# Tuning an antibody against phosphatidylethanolamine-binding protein

The target, phosphatidylethanolamine-binding protein: MSSTAFADGASIPRRYTCDGENVSPPLDFDGVPGDAAELVVLVEDPDAPHGTFVHWVVWGIDPHETALGTGELPSGAEQGRNSFGKRGYGGPCPPKGKSHRYVFSVLAADAKPTLPQGASADDVKRALTGHTAAYGTLTGRYGR

The starting antibody Fv: VH: QITLKESGPTLVKPTQTLTLTCTFSGFSLDDGMVYVSWIRQPPGKALEWLASILSFDVKYYNPSLKSRLTVTKDTSKNQVVLTMTNMDPVDTATYYCARTDDSGMGYWGQGTLVTVSS VL: DIQMTQSPSSLSTSVGDRVTITCRASQDIDDRLAWYQQKPGKAPKLLIYDATSLYSGVASRFSGSGSGTDFTFTISSLQPEDVATYFCQQRYSTHLTFGQGTKLEIK

Co-folded model of the target and the binder:
């Protein structure tokens, strides 16, 4: 997984954060196995003060999708509940004076998971247990 | 300078509802990813986390106590309120509020002992 | 939930001695562990966060190490003011849990 907006390990532009437009960054997928049934995207902050904080949960992405544009959700994809309690993307918003890691993950599932509307990241991870054919990550940083 | 102080009753009868207020200064829950957490400690026992609340109305509860706990905030007064229903003598403890940030729980109130007895 | 088990439960040693306390998590918690000092009748005081990081204003004789499931807290040279109970605490999960504590006394 990569992004045209930032390199792996680099700063996430303000546009994609709580200090800007608060929209999802563009994402590019490569190396997806030919037998993948769907793609799942997770965005997590492992540095959050009170356990891992989930910024975005997406499933039902066509495995032939090579990219997501800024703020895009492909036809047929579903968004789950993030740690803000909302469906969709919530941008990086670390405490002032601190920089956090934001880990973007793409998981290629070998079977389509059965998930309710508004499923959590934990629900998605549980449904993918034993069904993840491949995965990729992109780590960005943001400090306020 | 960051401070927190717990206030509320020190004696509660079994089955009653406990309401505690944490009044804090030197920070705001609107300052990003900062939590106010409630922790209790029975005399001579370990600390037990109860609940936490963040600026976006994000709330976490101890799963074993979730049905009895409610946490709310009044950001304009810099207050967080904990409500715990159906109090029992085993709930006798010192109750603390604390500020949780990237470094953990760096700032604590002095605590308030709540005794539950007939 | 994640259980935190401290060892020993109590410890008595001399001023100037090296003190070591351990904490074991029931599952991998990466480095998401803190150490607190608590004196009788007082709130806990944060000493170490993220397993190894010294909290602001904390004396350099305090240190932490470890990752995964096994963690160690060390006082390099015990001082009289270090008499207290010490607790570890994980923040890997949203259900925060504390160790049962280690009571430290001076002989």
């Amino acid at each position: 997984m990569s992004s045209t907006a930032f390199a792996d390990g680099a700063s996430i532009p303000r546009r994609y954060t709580c200090d800007g437009e608060n929209v999802s960054p563009p994402l590019d997928f490569d190396g997806v196995p030919g037998d993948a049934a769907e793609l799942v995207v997770l965005v997590e902050d492992p540095d959050a003060p009170h356990g891992t904080f989930v910024h975005w949960v997406v499933w039902g992405i066509d495995p032939h999708e090579t990219a997501l544009g800024t703020g895009e959700l492909p036809s047929g994809a579903e968004q789950g509940r993030n740690s803000f309690g909302k469906r969709g993307y919530g941008g990086p918003c670390p405490p002032k004076g601190k920089s956090h890691r934001y880990v973007f993950s793409v998981l290629a599932a070998d079977a389509k998971p059965t998930l309710p509307q508004g499923a959590s990241a934990d629900d998605v991870k549980r449904a993918l247990t034993g069904h993840t054919a491949a995965y990729g990550t992109l780590t960005g940083r943001y400090g306020r | 300078q960051i401070t927190l102080k717990e206030s509320g009753p020190t004696l509660v009868k079994p089955t009653q509802t406990l309401t505690l207020t944490c009044t804090f200064s030197g920070f705001s829950l609107d300052d990003g990813m900062v939590y106010v957490s409630w922790i209790r400690q029975p005399p001579g026992k370990a600390l037990e986390w109860l609940a936490s609340i963040l600026s976006f109305d994000v709330k976490y509860y101890n799963p074993s106590l979730k049905s009895r706990l409610t946490v709310t905030k009044d950001t304009s007064k810099n207050q967080v309120v904990l409500t715990m229903t159906n109090m029992d003598p085993v709930d006798t403890a010192t109750y603390y509020c604390a500020r949780t940030d990237d470094s953990g729980m760096g700032y604590w109130g002095q605590g308030t002992l709540v005794t539950v007895s007939s | 939930d994640i259980q935190m088990t401290q060892s020993p439960s109590s410890l008595s040693t001399s001023v100037g001695d090296r003190v070591t306390i351990t904490c074991r998590a029931s599952q991998d918690i990466d480095d998401r562990l803190a150490w607190y000092q608590q004196k009788p009748g007082k709130a806990p005081k944060l000493l170490i966060y993220d397993a190894t990081s010294l909290y602001s204003g904390v004396a350099s004789r305090f240190s932490g190490s470890g990752s995964g499931t096994d963690f160690t807290f060390t006082i390099s040279s015990l001082q009289p003011e270090d008499v207290a109970t010490y607790f570890c605490q994980q923040r890997y999960s949203t259900h925060l849990t504390f160790g049962q504590g280690t009571k430290l006394e001076i002989k």

Numbering runs sequentially along each chain. H: and L: mark the antibody's heavy and light chains, and target residues have no prefix.

The site centers on the target loop from Pro46 to Gly51, where both antibody chains gather around Pro49 and His50. Phe53 and Phe84 offer hydrophobic surface nearby, and the heavy chain also reaches Pro95 and Lys98. All structures and binding outcomes here come from computation, and none has been measured. Each mutant is compared with the reference, the best design so far.

## 1. Asparagine in place of L:Arg32

Problem: This CDR-L1 arginine rests against Asp47 and hydrogen-bonds to the Ala48 backbone. What does a shorter, neutral side chain do?

Solution: The mutant ranks lower, so arginine stays. Asparagine only grazes Pro46, and probably lacks the reach and charge to engage the loop around acidic Asp47.

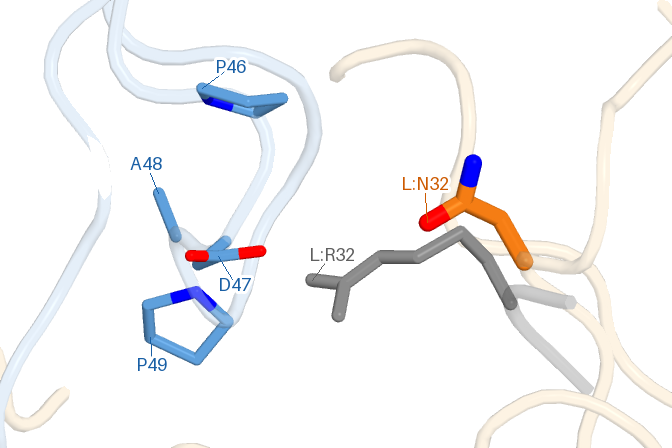
Asparagine (orange) in place of L:Arg32 (gray), with target residues Pro46 to Pro49 in blue. Only one of the repeated predictions is pictured each time, with dashes for its possible hydrogen bonds; the text goes by what most predictions agree on, which may be fewer bonds.

## 2. Phenylalanine in place of H:Tyr60

Problem: This CDR-H2 tyrosine lies against His50. Does its hydroxyl matter?

Solution: Predicted binding is essentially unchanged, and the reference stands. Phenylalanine keeps the His50 contact and adds Phe53, suggesting that the ring is enough.

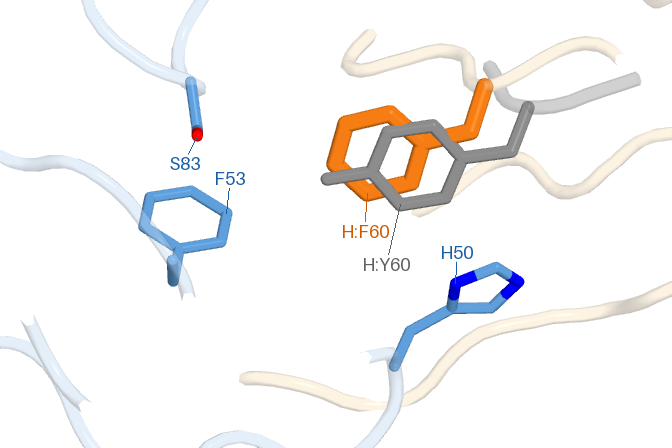
Phenylalanine in place of H:Tyr60, with His50, Phe53 and Ser83.

## 3. Glycine in place of H:Ser103

Problem: This CDR-H3 serine makes no lasting contact with the target. What happens without its side chain?

Solution: Predicted binding improves, making this the new reference. Glycine has no steady contact either, but the interface shifts. H:Asp31 gains a salt bridge to Lys96, and H:Met33 trades contacts with Pro49 and Pro95 for a backbone hydrogen bond to Cys93. Glycine's flexibility may let the loops settle differently.

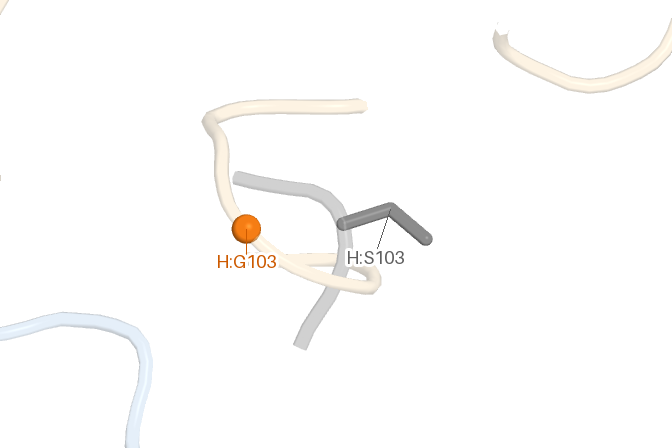
Glycine in place of H:Ser103, with the old binder overlaid on the new pose.

## 4. Asparagine in place of H:Leu54, serine in place of L:Thr94, phenylalanine in place of L:Leu96

Problem: H:Leu54 in CDR-H2 touches Phe53. In CDR-L3, L:Thr94 hydrogen-bonds to His50 through its own backbone, and L:Leu96 leans on the same histidine. How does the combination fare?

Solution: It ranks higher, and all three substitutions carry forward. Serine and phenylalanine preserve the His50 contacts, asparagine only brushes Phe53, and H:Asp102 picks up Lys98 and His100. This comparison alone cannot say which substitution helps.

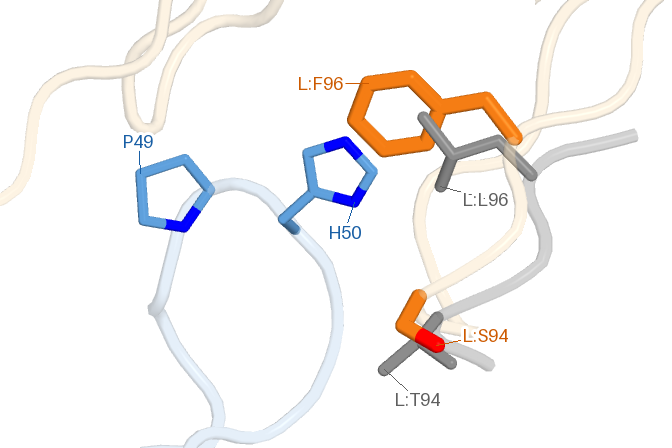
Serine in place of L:Thr94 and phenylalanine in place of L:Leu96, with Pro49 and His50.

## 5. Phenylalanine in place of H:Ser52

Problem: This small CDR-H2 residue touches His50 and hydrogen-bonds to it. How does an aromatic ring compare?

Solution: Predicted binding is weaker, so serine remains. Phenylalanine meets His50 but cannot supply the hydrogen bond, and H:Tyr60 loses its own contact there. The ring probably crowds a spot suited to a small polar group.

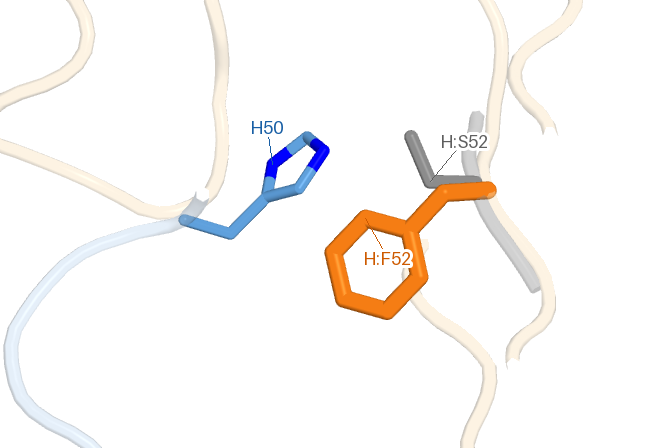
Phenylalanine in place of H:Ser52, with His50.

## 6. Isoleucine in place of H:Tyr35

Problem: This CDR-H1 tyrosine sits against Pro49 and His50. What changes with a branched aliphatic side chain?

Solution: The mutant ranks far lower and is dropped. Isoleucine still touches both residues, though H:Asp102 loses contacts with Lys98 and His100. A flat ring likely fits against proline and histidine better than a branched chain does.

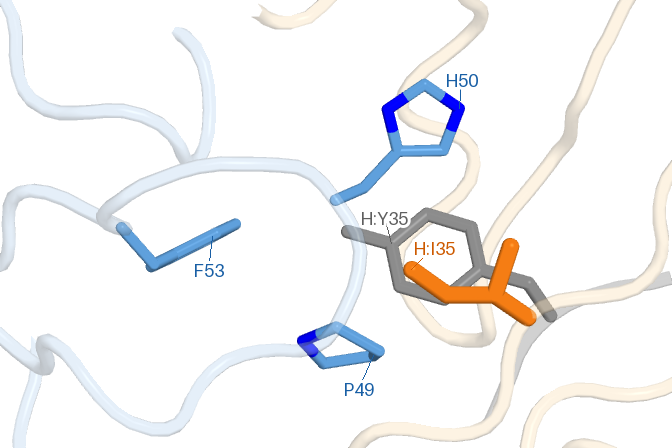
Isoleucine in place of H:Tyr35, with Pro49, His50 and Phe53.

## 7. Methionine in place of H:Phe56, glutamate in place of L:Arg91, leucine in place of L:Phe96

Problem: H:Phe56 in CDR-H2 covers Phe84 and Cys93. In CDR-L3, L:Arg91 hydrogen-bonds to the backbone at Asp47, Ala48 and Gly51, while L:Phe96 touches His50. What is the joint effect?

Solution: Predicted binding is reduced, and none is kept. Methionine and leucine retain their predecessors' partners, but glutamate holds only the backbone-to-backbone bond with Gly51. Losing arginine's hydrogen-bond donors near an acidic residue is a plausible cause, though it is not isolated here.

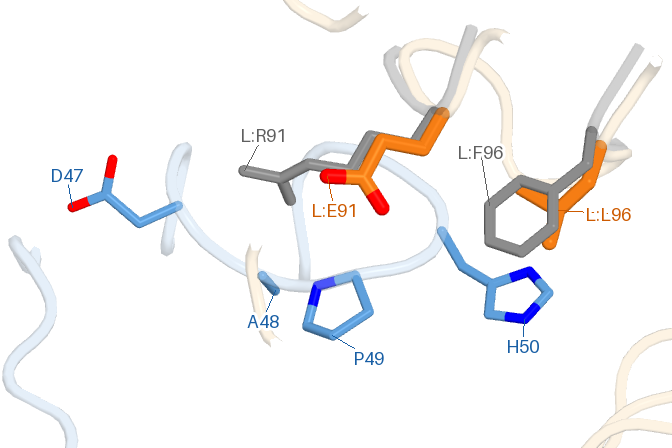
Glutamate in place of L:Arg91 and leucine in place of L:Phe96, with Asp47 through His50.

## 8. Tryptophan in place of H:Gly32

Problem: This CDR-H1 glycine skims Cys93, Pro94 and Arg144. What does a large side chain bring?

Solution: The mutant is predicted to bind more weakly, so glycine stays. Tryptophan contacts Phe84 and Cys93 and hydrogen-bonds to the latter's backbone. However, H:Asp31 loses its Lys96 salt bridge and H:Met33 leaves Phe84, which may outweigh those gains.

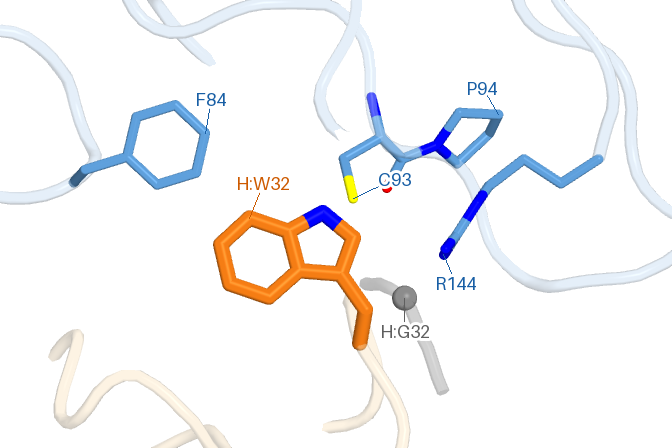
Tryptophan in place of H:Gly32, with Phe84, Cys93, Pro94 and Arg144.

## 9. Histidine in place of H:Tyr35

Problem: How does a smaller, polar ring handle tyrosine's contacts with Pro49 and His50?

Solution: It ranks about level, and tyrosine is retained. Histidine touches both partners. Beside the isoleucine result, this suggests that a flat aromatic shape matters more than hydrophobicity alone.

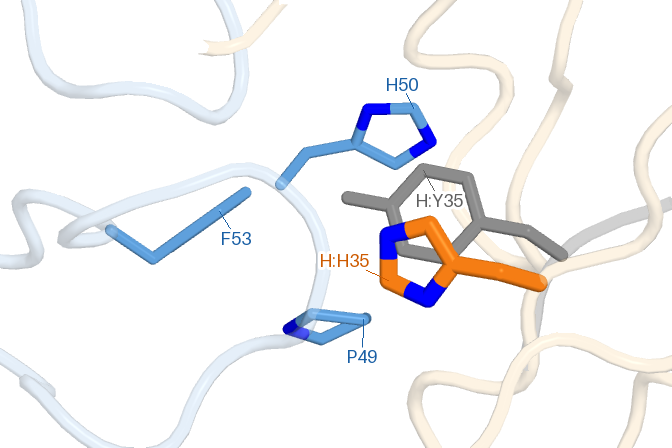
Histidine in place of H:Tyr35, with Pro49, His50 and Phe53.

## 10. Leucine in place of H:Phe56

Problem: The phenylalanine rests on Phe84 and Cys93. How does a smaller hydrophobic residue perform?

Solution: Predicted binding is much weaker, and the reference holds. Leucine reaches Phe84 but not Cys93, while H:Met33 loses both its Phe84 contact and its bond to Cys93. The ring appears to help seat this whole patch.

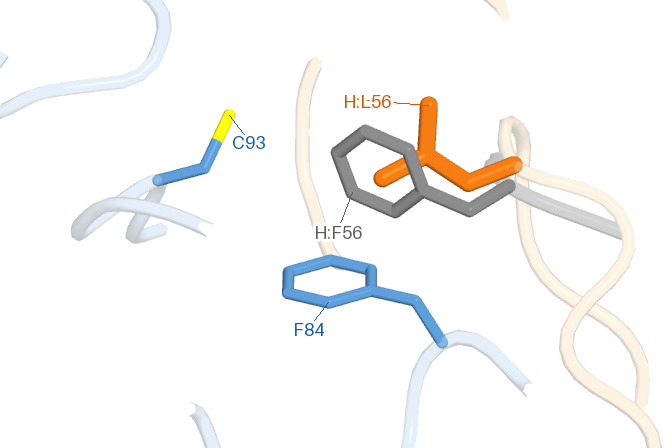
Leucine in place of H:Phe56, with Phe84 and Cys93.

## 11. Histidine in place of L:Ser94

Problem: This serine hydrogen-bonds to His50 through its own backbone. Does the side chain make a difference?

Solution: Predicted binding is about the same, so serine stays. Histidine keeps that bond, adds another to the His50 backbone and touches Gly51. The interaction that counts is probably the one both residues share.

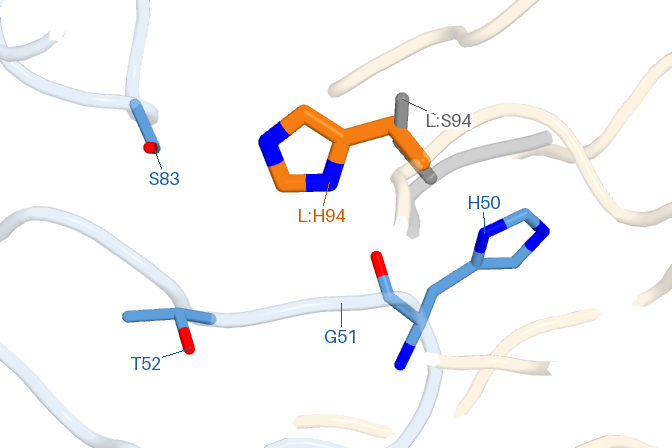
Histidine in place of L:Ser94, with His50, Gly51, Thr52 and Ser83.

## 12. Leucine in place of H:Asn54

Problem: The asparagine makes only glancing contact with Phe53. What follows from restoring the original leucine?

Solution: The mutant ranks far lower, and asparagine is kept. Leucine also just grazes Phe53, so the contacts do not explain the drop. The reversal does show that the reference depends on asparagine, which likely contributes to the gain in mutant 4.

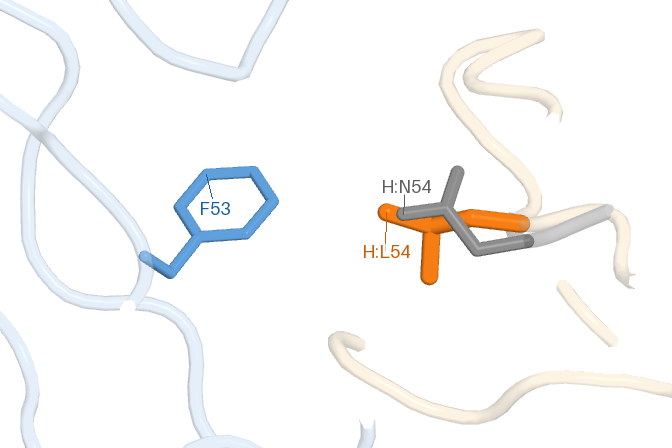
Leucine in place of H:Asn54, with Phe53.

## 13. Alanine in place of H:Gly104

Problem: This CDR-H3 glycine has no consistent target partner. What does an added methyl group do?

Solution: The mutant is predicted to bind more tightly and becomes the reference. Alanine finds no partner either, but H:Thr100 meets Pro49, H:Asp101 forms a salt bridge with Lys98, and H:Asp31 gains a backbone bond to Lys96. H:Asp102 lets go of His100. Alanine may act indirectly by restricting the loop's shape.

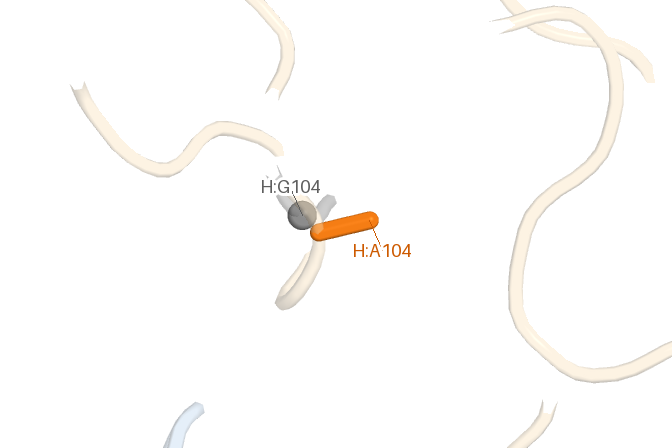
Alanine in place of H:Gly104, with no target residue near enough to show.

## 14. Glutamate in place of H:Gly32

Problem: The glycine now lightly touches Cys93, Pro94, Pro95 and Arg144. How does an acid fare near that arginine?

Solution: It ranks lower, leaving glycine in place. Glutamate hydrogen-bonds to the Lys96 backbone, but the backbone bonds from H:Asp31 to Lys96 and from H:Met33 to Cys93 disappear. As with tryptophan, a side chain here seems to disturb both neighbors.

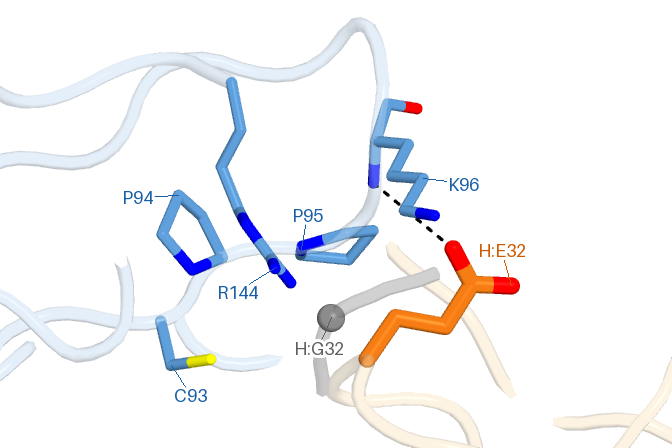
Glutamate in place of H:Gly32, with Cys93 through Lys96 and Arg144.

## 15. Arginine in place of H:Tyr35, tyrosine in place of H:Phe56, leucine in place of L:Phe96

Problem: H:Tyr35 and L:Phe96 both contact Pro49 and His50, while H:Phe56 lies on Phe84 and Cys93. What happens when all three change?

Solution: Predicted binding is greatly reduced, and the mutant is set aside. Its pose is too uncertain to read contacts from. Removing two rings around Pro49 and His50 may be responsible, but no single substitution can be blamed.

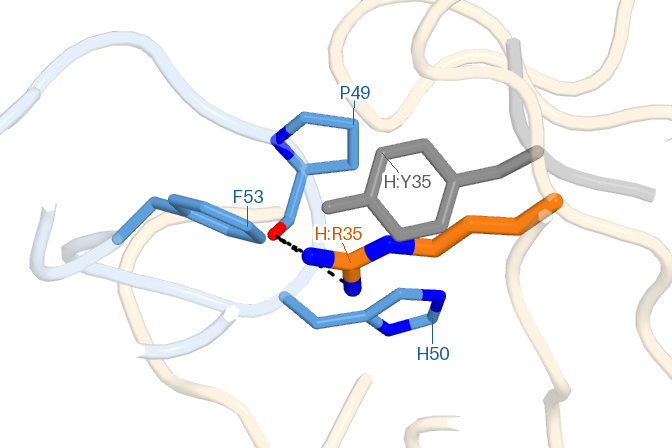
Arginine in place of H:Tyr35, with Pro49, His50 and Phe53.

## What this target wants

The best design is mutant 13, which ranks far above the start and has a confidently predicted interface. It carries H:Asn54, H:Gly103, H:Ala104, L:Ser94 and L:Phe96.

Its sequence: VH: QITLKESGPTLVKPTQTLTLTCTFSGFSLDDGMVYVSWIRQPPGKALEWLASINSFDVKYYNPSLKSRLTVTKDTSKNQVVLTMTNMDPVDTATYYCARTDDGAMGYWGQGTLVTVSS VL: DIQMTQSPSSLSTSVGDRVTITCRASQDIDDRLAWYQQKPGKAPKLLIYDATSLYSGVASRFSGSGSGTDFTFTISSLQPEDVATYFCQQRYSSHFTFGQGTKLEIK

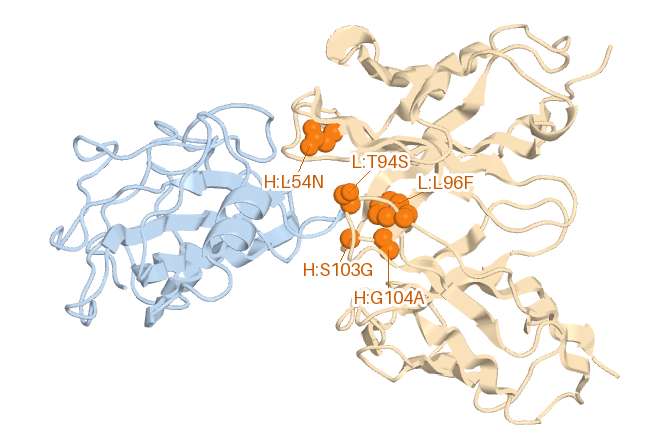
The final complex, with the target pale blue, the binder pale orange and the changed side chains as orange spheres.

The predictions favor an aromatic enclosure for Pro49 and His50, built from H:Tyr35, H:Trp49, H:Tyr60 and L:Phe96, with small H:Ser52 supplying a hydrogen bond. Histidine is tolerated at H:35 and phenylalanine at H:60, while L:94, which bonds through its backbone, accepts serine or histidine. Arginine is favored near Asp47 at L:32, and probably at L:91.

Beyond that loop, they favor phenylalanine at H:56 over Phe84 and Cys93, alongside H:Met33. Aspartates at H:31, H:101 and H:102 pair with Lys96 and Lys98 in the model, although none is tested directly. Residues with little direct contact matter too: glycine at H:32 and H:103, asparagine at H:54 and alanine at H:104.

The predictions argue against bulk at H:32 or H:52, branched aliphatic replacements for the rings at H:35 and H:56, and leucine at H:54. An added contact is of doubtful value when the neighboring residues lose theirs.